The target, ATP phosphoribosyltransferase from Cyanobacteriota: MLTIALPKGSLLRDSIDRFQQIGLDFSAFLEPKNRQLQILDPTHRAKALLVRAWDVPVYVEYGQAQLGIVGYDILREKKPAVAQLADLNFGGCRLSVAVPQASPYRRSVDLPPHGRVASKFVHCALEHFRRLDLPVEIIPLYGSVELGPITGMSEAIVDLVSTGRTLQENGLMEIEVLFDSSARLIAHPLSYRVNGDRLLDWVEKLRSVI

The starting design, a 65-residue minibinder: GELERLQRELATIKALMPIWVEVVREEYIASGGRLSDPKFQYAIDVYTALRDRKEEVEERIARLQ

Folding the sequences together gives this model.
Amino acid sequence: MLTIALPKGSLLRDSIDRFQQIGLDFSAFLEPKNRQLQILDPTHRAKALLVRAWDVPVYVEYGQAQLGIVGYDILREKKPAVAQLADLNFGGCRLSVAVPQASPYRRSVDLPPHGRVASKFVHCALEHFRRLDLPVEIIPLYGSVELGPITGMSEAIVDLVSTGRTLQENGLMEIEVLFDSSARLIAHPLSYRVNGDRLLDWVEKLRSVI
Amino acid sequence: GELERLQRELATIKALMPIWVEVVREEYIASGGRLSDPKFQYAIDVYTALRDRKEEVEERIARLQ
Repeated sequence: MLTIALPKGSLLRDSIDRFQQIGLDFSAFLEPKNRQLQILDPTHRAKALLVRAWDVPVYVEYGQAQLGIVGYDILREKKPAVAQLADLNFGGCRLSVAVPQASPYRRSVDLPPHGRVASKFVHCALEHFRRLDLPVEIIPLYGSVELGPITGMSEAIVDLVSTGRTLQENGLMEIEVLFDSSARLIAHPLSYRVNGDRLLDWVEKLRSVI
Repeated sequence: GELERLQRELATIKALMPIWVEVVREEYIASGGRLSDPKFQYAIDVYTALRDRKEEVEERIARLQ
């Protein structure tokens, strides 16, 4: 039976819609009072696991799921041993450096040496500033990263931006994009050897509705 | 009605959020910058819950208007 890891949060609705277009209905996860973390589609051909987006690659990498949907941002941060099979062209956002509007900083290189950057994307942030030859300290905050500059814990943040509304509401401005992100279809690299044509059939159906 | 109740809840959340920003700042200083400090983490959790609820209430208000 095909098992699919689906991400909680902003990618969930579009993920479920894509599977519904190919005849796999996981819409029960969208019900307001849903408490299920695992559902079988009505045709009993596939099962979906509802997991934190951050954990989707682990489920795929260790074989608990054959397919998963996850943001490119998480793939860049964690670099899991998975194959990216498709860009699903939804959930578009960007990973960016942002600073207080009131600060003097307007480019990443304007940050002071050993300045502090709040982010949950620790590896992506380190790579970016290392590429700029700017030694910074990454303050790992796994929620509410806007608190970094607001409370004086950091001079900047590295976080996902879609519309920019959250940044604006907190007096922050985006100054540089590290990379763009969108929802990606992933699988274990060996899944096509074990699940062969059946897995490939599902993947081709998903590609046809992109 | 429900709109007025949601509007009162939103006003309460907006009043509490700056208080909890200050609590986060104070606990960060008191811990000597130790991110693993339980009081600091609790303050982060409270602020995050308020922000998440604020967004949910704002969405519900928008749907009723």

The site has a largely nonpolar part and a polar part. In the former, target Ile150, Thr151 and Met153 meet the binder's first helix, while target Ile139 and Pro140 meet its loop. The binder's second helix runs past target Met153 and Leu147 to the polar part, around Ser144, Glu146 and Glu169.

All structures and binding effects here come from computation, not experiment. Each variant is made from, and compared with, the working design, meaning the best so far.

## Variant 1: V21G

With V21G, the modelled interaction gets weaker. Val21, on the binder's first helix, rests against target Ile150. Glycine has no side chain to offer and tends to loosen helices. Either could matter, but the variant cannot be placed reliably on the target.

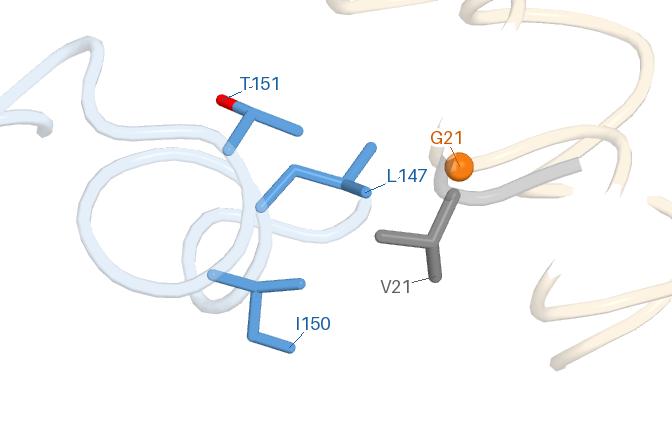
V21G beside target Leu147, Ile150 and Thr151, with the old side chain gray, the new orange and target residues blue. Here and below, any dashes link polar atoms that lie close in one sampled model; only those that persist from model to model count as bonds in the text.

## Variant 2: R25K and Y47F

Together, R25K and Y47F bring a predicted loss. Binder Arg25 lies against target Thr151, and Tyr47, on the second helix, against target Ser144 and Leu147. The swaps preserve the charge and the ring, yet the binding geometry becomes uncertain, so arginine's broad tip or tyrosine's hydroxyl may matter.

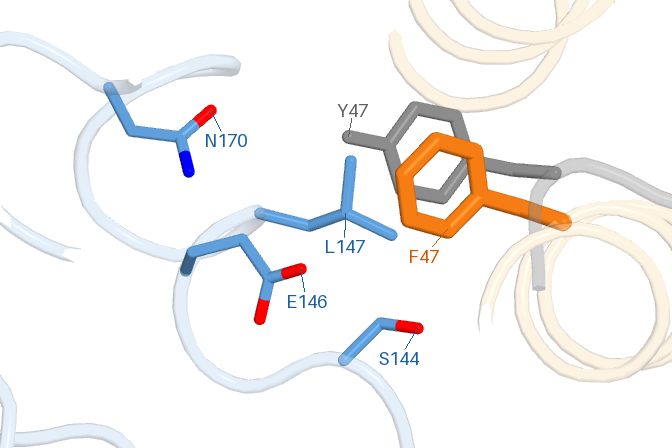
Y47F with target Ser144, Glu146, Leu147 and Asn170.

## Variant 3: V21H and K54Y

Predicted affinity decreases sharply with V21H and K54Y. Histidine puts a polar ring where valine meets target Ile150, and tyrosine lacks the charge that lets second-helix Lys54 form a salt bridge with target Glu169. No dependable structure shows which costs more.

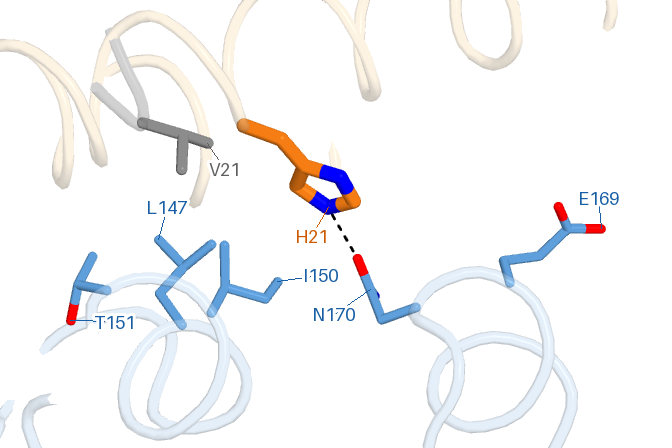
V21H with target Leu147, Ile150, Thr151, Glu169 and Asn170.

## Variant 4: Y47F and K54M

The pairing of Y47F and K54M is inferior by the score. The binder gives up a hydroxyl near target Ser144 and its positive partner for target Glu169. These polar groups plausibly suit this part of the site, though the new contacts are unresolved.

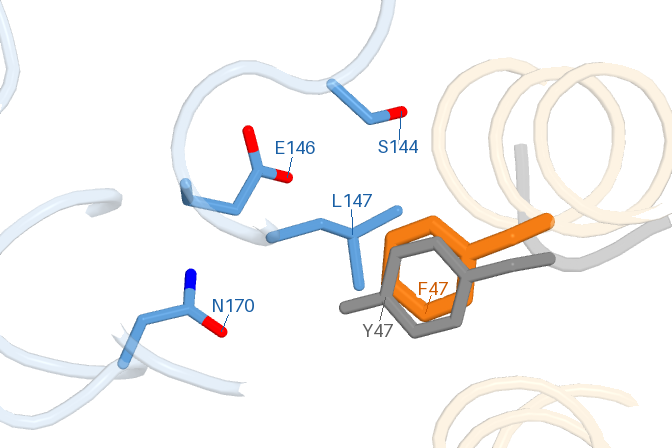
Y47F near target Ser144, Glu146, Leu147 and Asn170.

## Variant 5: V24H

V24H produces a large predicted loss. Val24, on the first helix, sits against target Thr151, and histidine leaves the binder without a well-defined placement. The space probably suits a compact nonpolar side chain better than a polar ring.

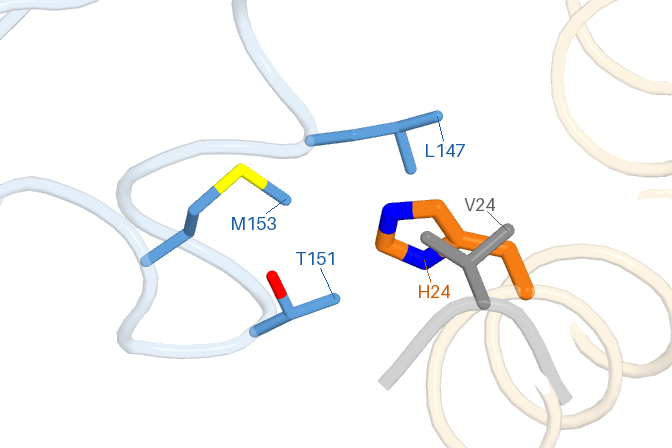
V24H among target Leu147, Thr151 and Met153.

## Variant 6: V24Q and K54V

Combining V24Q and K54V makes the modelled interaction much weaker. Glutamine is longer and more polar than the valine facing target Thr151, while Val54 cannot pair with the charge on target Glu169. The complex is too uncertain to divide the blame.

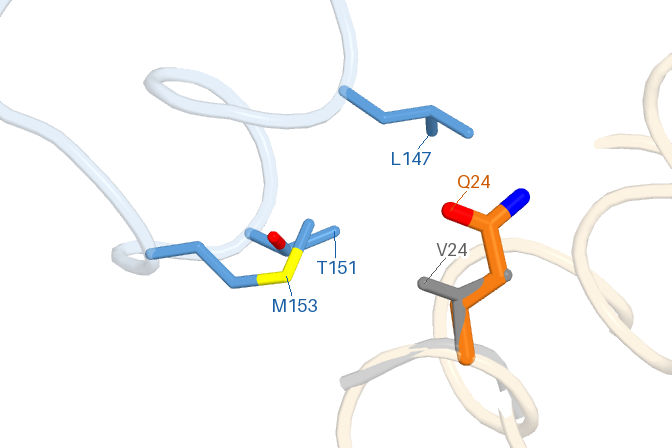
V24Q, laid onto the earlier design's pose, with target Leu147, Thr151 and Met153.

## Variant 7: Y47T and T48S

Y47T with T48S is far inferior by the score. On the second helix, Tyr47 covers target Ser144 and Leu147, and Thr48 hydrogen-bonds to that serine. Both replacements keep a hydroxyl but are smaller, so lost packing is a reasonable guess in the absence of a trustworthy structure.

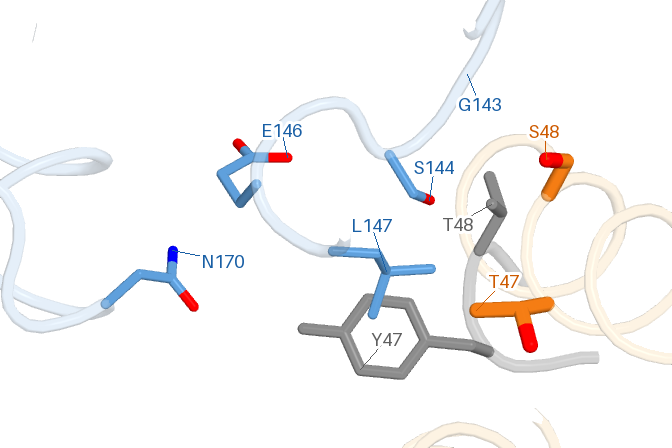
Y47T and T48S with target Gly143, Ser144, Glu146 and Leu147.

## Variant 8: F40D and T48M

A steep predicted loss follows F40D and T48M. Aspartate brings charge to the second helix where Phe40 touches the nonpolar target Met153, and methionine removes the hydroxyl that bonds to target Ser144. Either might explain why no clear arrangement emerges. The start remains the working design.

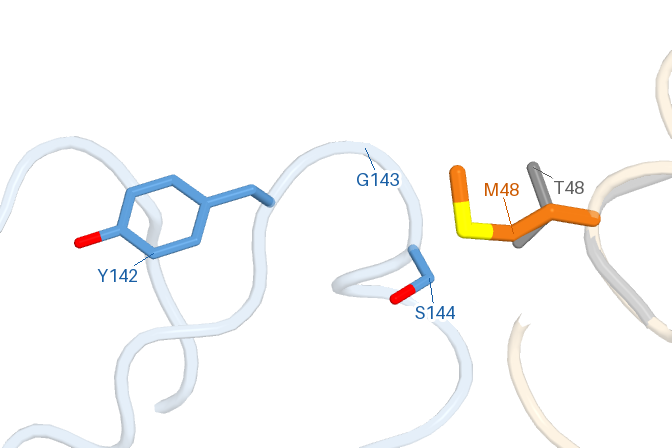
T48M beside target Tyr142, Gly143 and Ser144.

## Variant 9: E55Y

Predicted affinity increases with E55Y. Glu55, on the second helix, has no consistent contact with the target. Tyrosine leans on target Arg165 and hydrogen-bonds to Thr166 and Glu169, so its ring and hydroxyl appear to extend the interface. The swap joins the working design.

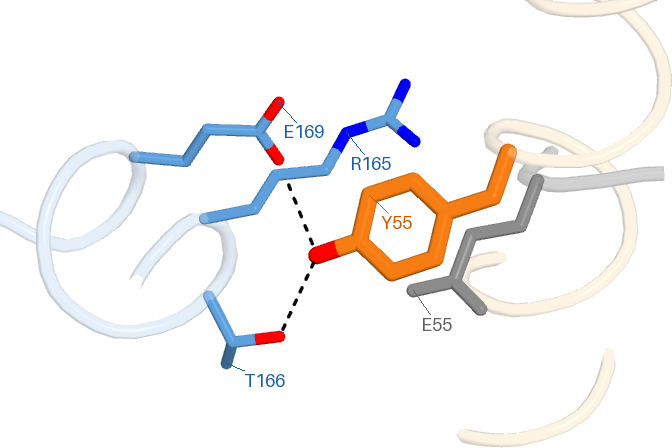
E55Y with target Arg165, Thr166 and Glu169.

## Variant 10: V24R and Y55W

The modelled interaction gets far weaker with V24R and Y55W. Tryptophan lacks the hydroxyl that Tyr55 offers target Thr166 and Glu169, and arginine may crowd target Thr151. The new geometry is unreliable, but every larger, more polar replacement for binder Val24 has accompanied a large loss.

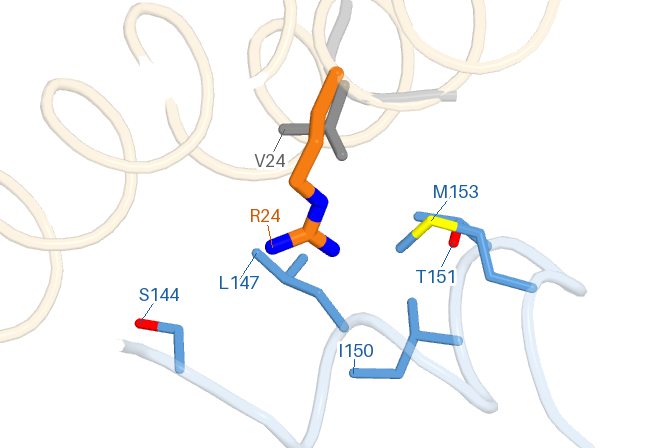
V24R, laid onto the earlier design's pose, with target Leu147, Ile150, Thr151 and Met153.

## Variant 11: Y28W and R51D

Y28W plus R51D gives a predicted loss. On the first helix, Trp28 touches target Met153 as tyrosine does. On the second, Arg51's salt bridge to target Glu146 gives way to two neighbouring negative charges, making repulsion the likelier cause. Binder Val21, Phe40 and Tyr55 also lose their packing against target Ile150, Leu141 and Arg165, respectively.

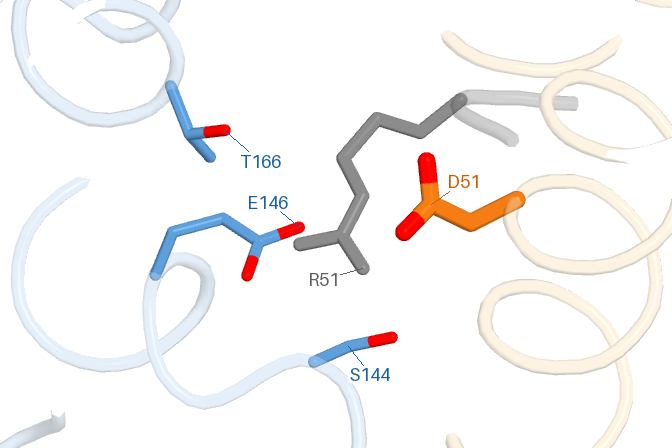
R51D with target Ser144, Glu146 and Thr166.

## Variant 12: Y28W and E59D

Y28W plus E59D gives a predicted gain. Trp28 again keeps the contact with target Met153. On the second helix, Glu59 has no steady partner, whereas the shorter Asp59 forms a salt bridge with target Arg165. The bridge, the broader ring or both may help, and both swaps carry forward.

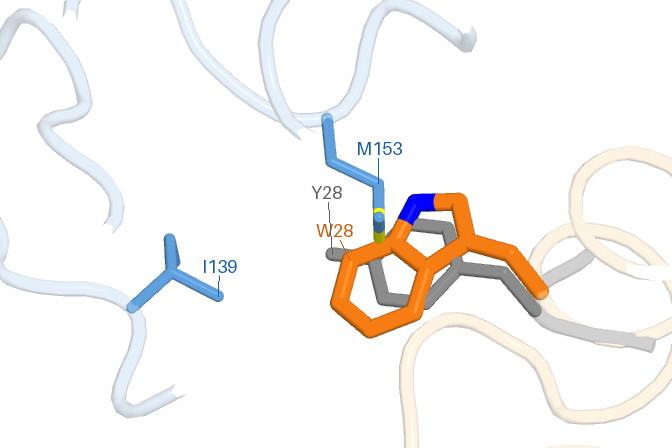
Y28W beside target Ile139 and Met153.

## Variant 13: R53L and Y55E

With R53L and Y55E, predicted affinity decreases greatly. Second-helix position 53 makes no lasting target contact before or after. Glu55 only grazes target Thr166, giving up tyrosine's packing and hydrogen bonds, and binder Tyr47 slips off target Glu146. The contacts point mainly to the missing tyrosine.

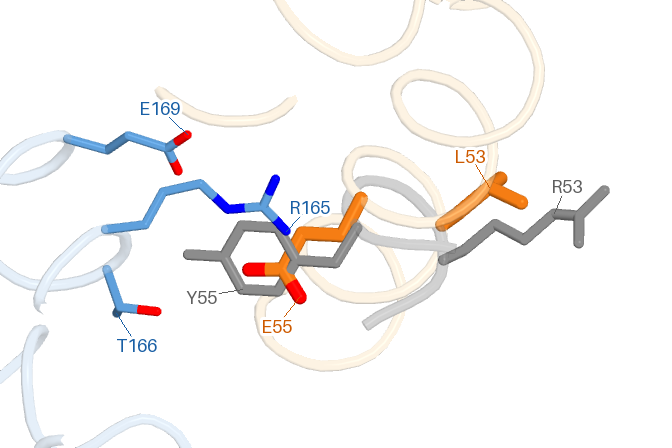
Y55E and R53L with target Arg165, Thr166 and Glu169.

## Variant 14: F40L and I44M

The variant carrying F40L and I44M is superior by the score. Leu40 retains little of phenylalanine's contact with target Met153. A helical turn away, however, Ile44 only brushes target Gly143 and Leu147, while Met44 settles against Leu141 and Leu147. Binder Arg51 also gains a hydrogen bond to target Ser144. Methionine's flexible reach may outweigh the lost packing, though neither swap is tested alone. Both are kept.

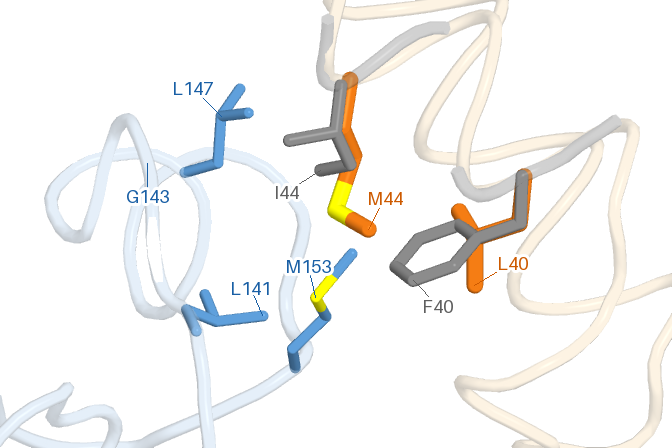
I44M and F40L with target Leu141, Gly143, Leu147 and Met153.

## Variant 15: V21L and T48L

V21L and T48L lead to a large predicted loss. Leucine may be too bulky where Val21 meets target Ile150, and its side chain cannot replace Thr48's hydrogen bond to target Ser144. No convincing bound structure is available to check either idea.

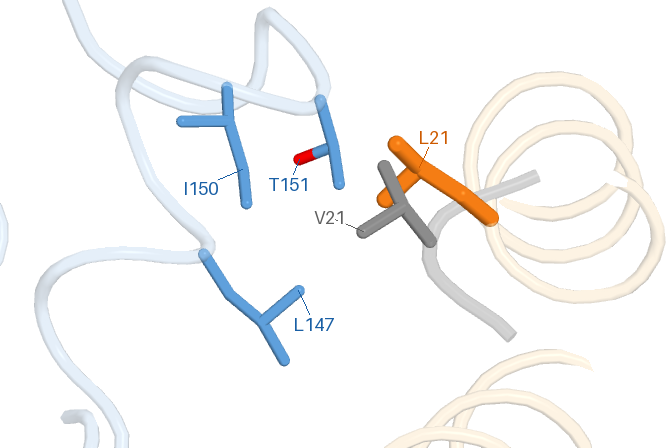
V21L near target Leu147, Ile150 and Thr151.

## Variant 16: Y55F and D59E

Y55F and D59E weaken the modelled interaction. Lacking a hydroxyl, Phe55 loses the hydrogen bonds to target Thr166 and Glu169 and merely skims Thr166. Glu59 fails to hold aspartate's bridge to target Arg165. A new contact between binder Met44 and target Met153 apparently does not compensate.

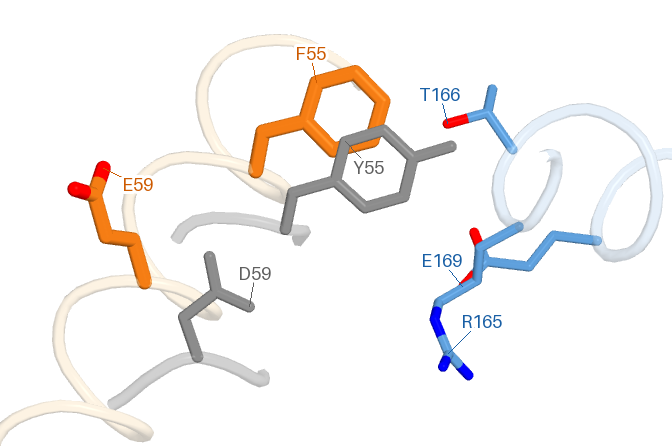
Y55F and D59E with target Arg165, Thr166 and Glu169.

## Variant 17: R51Y

Predicted affinity decreases steeply with R51Y. Binder Arg51 rests on target Ser144, hydrogen-bonds to it and forms a salt bridge with target Glu146. With tyrosine, the binder's position is uncertain, probably because a rigid, neutral ring cannot do all those jobs.

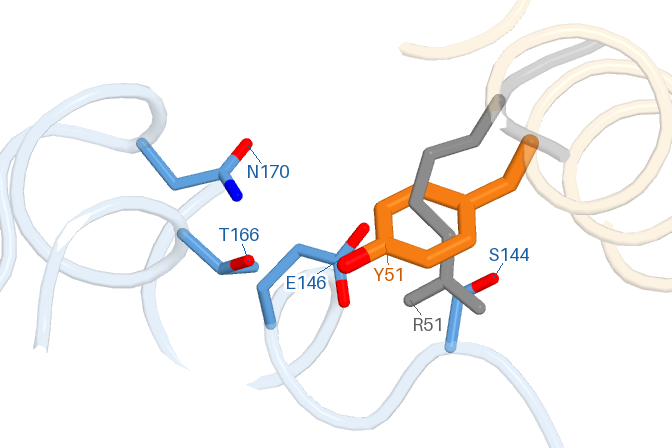
R51Y with target Ser144, Glu146, Thr166 and Asn170.

## What the target wants

The best design overall carries Y28W, F40L, I44M, E55Y and E59D, a large predicted gain over the start, and its interface is modelled with confidence.

Its sequence: GELERLQRELATIKALMPIWVEVVREEWIASGGRLSDPKLQYAMDVYTALRDRKYEVEDRIARLQ

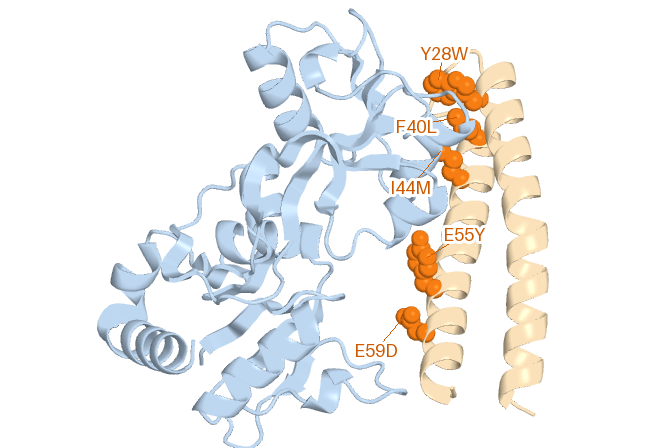
The final complex, with the target pale blue, the binder pale orange and side chains that differ from the start as orange spheres.

Against the nonpolar part of the site, the predictions favor closely fitted side chains. Compact valines at binder positions 21 and 24 cover target Ile150, Leu147 and Thr151, with binder Arg25 also lying on Thr151. An aromatic ring at position 28 meets target Met153, loop Leu35 meets target Ile139 and Pro140, and a flexible Met44 reaches target Leu141 and Leu147.

Against the polar part, they favor hydroxyls and complementary charges. Binder Tyr47 packs and hydrogen-bonds at target Glu146, Thr48 bonds to target Ser144, and Tyr55 bonds to target Thr166 and Glu169. Binder Arg51, Lys54 and Asp59 pair with target Glu146, Glu169 and Arg165, respectively. Binder Glu58 also pairs with Arg165, although it sits near the like charge of Glu169.

The predictions disfavor glycine or bulk at binder position 21, large polar residues at 24, an acid or aromatic ring at 51, and losing the tyrosine at 55. Those four positions have support from single swaps, while preferences elsewhere rest on paired swaps or contacts alone and are less certain.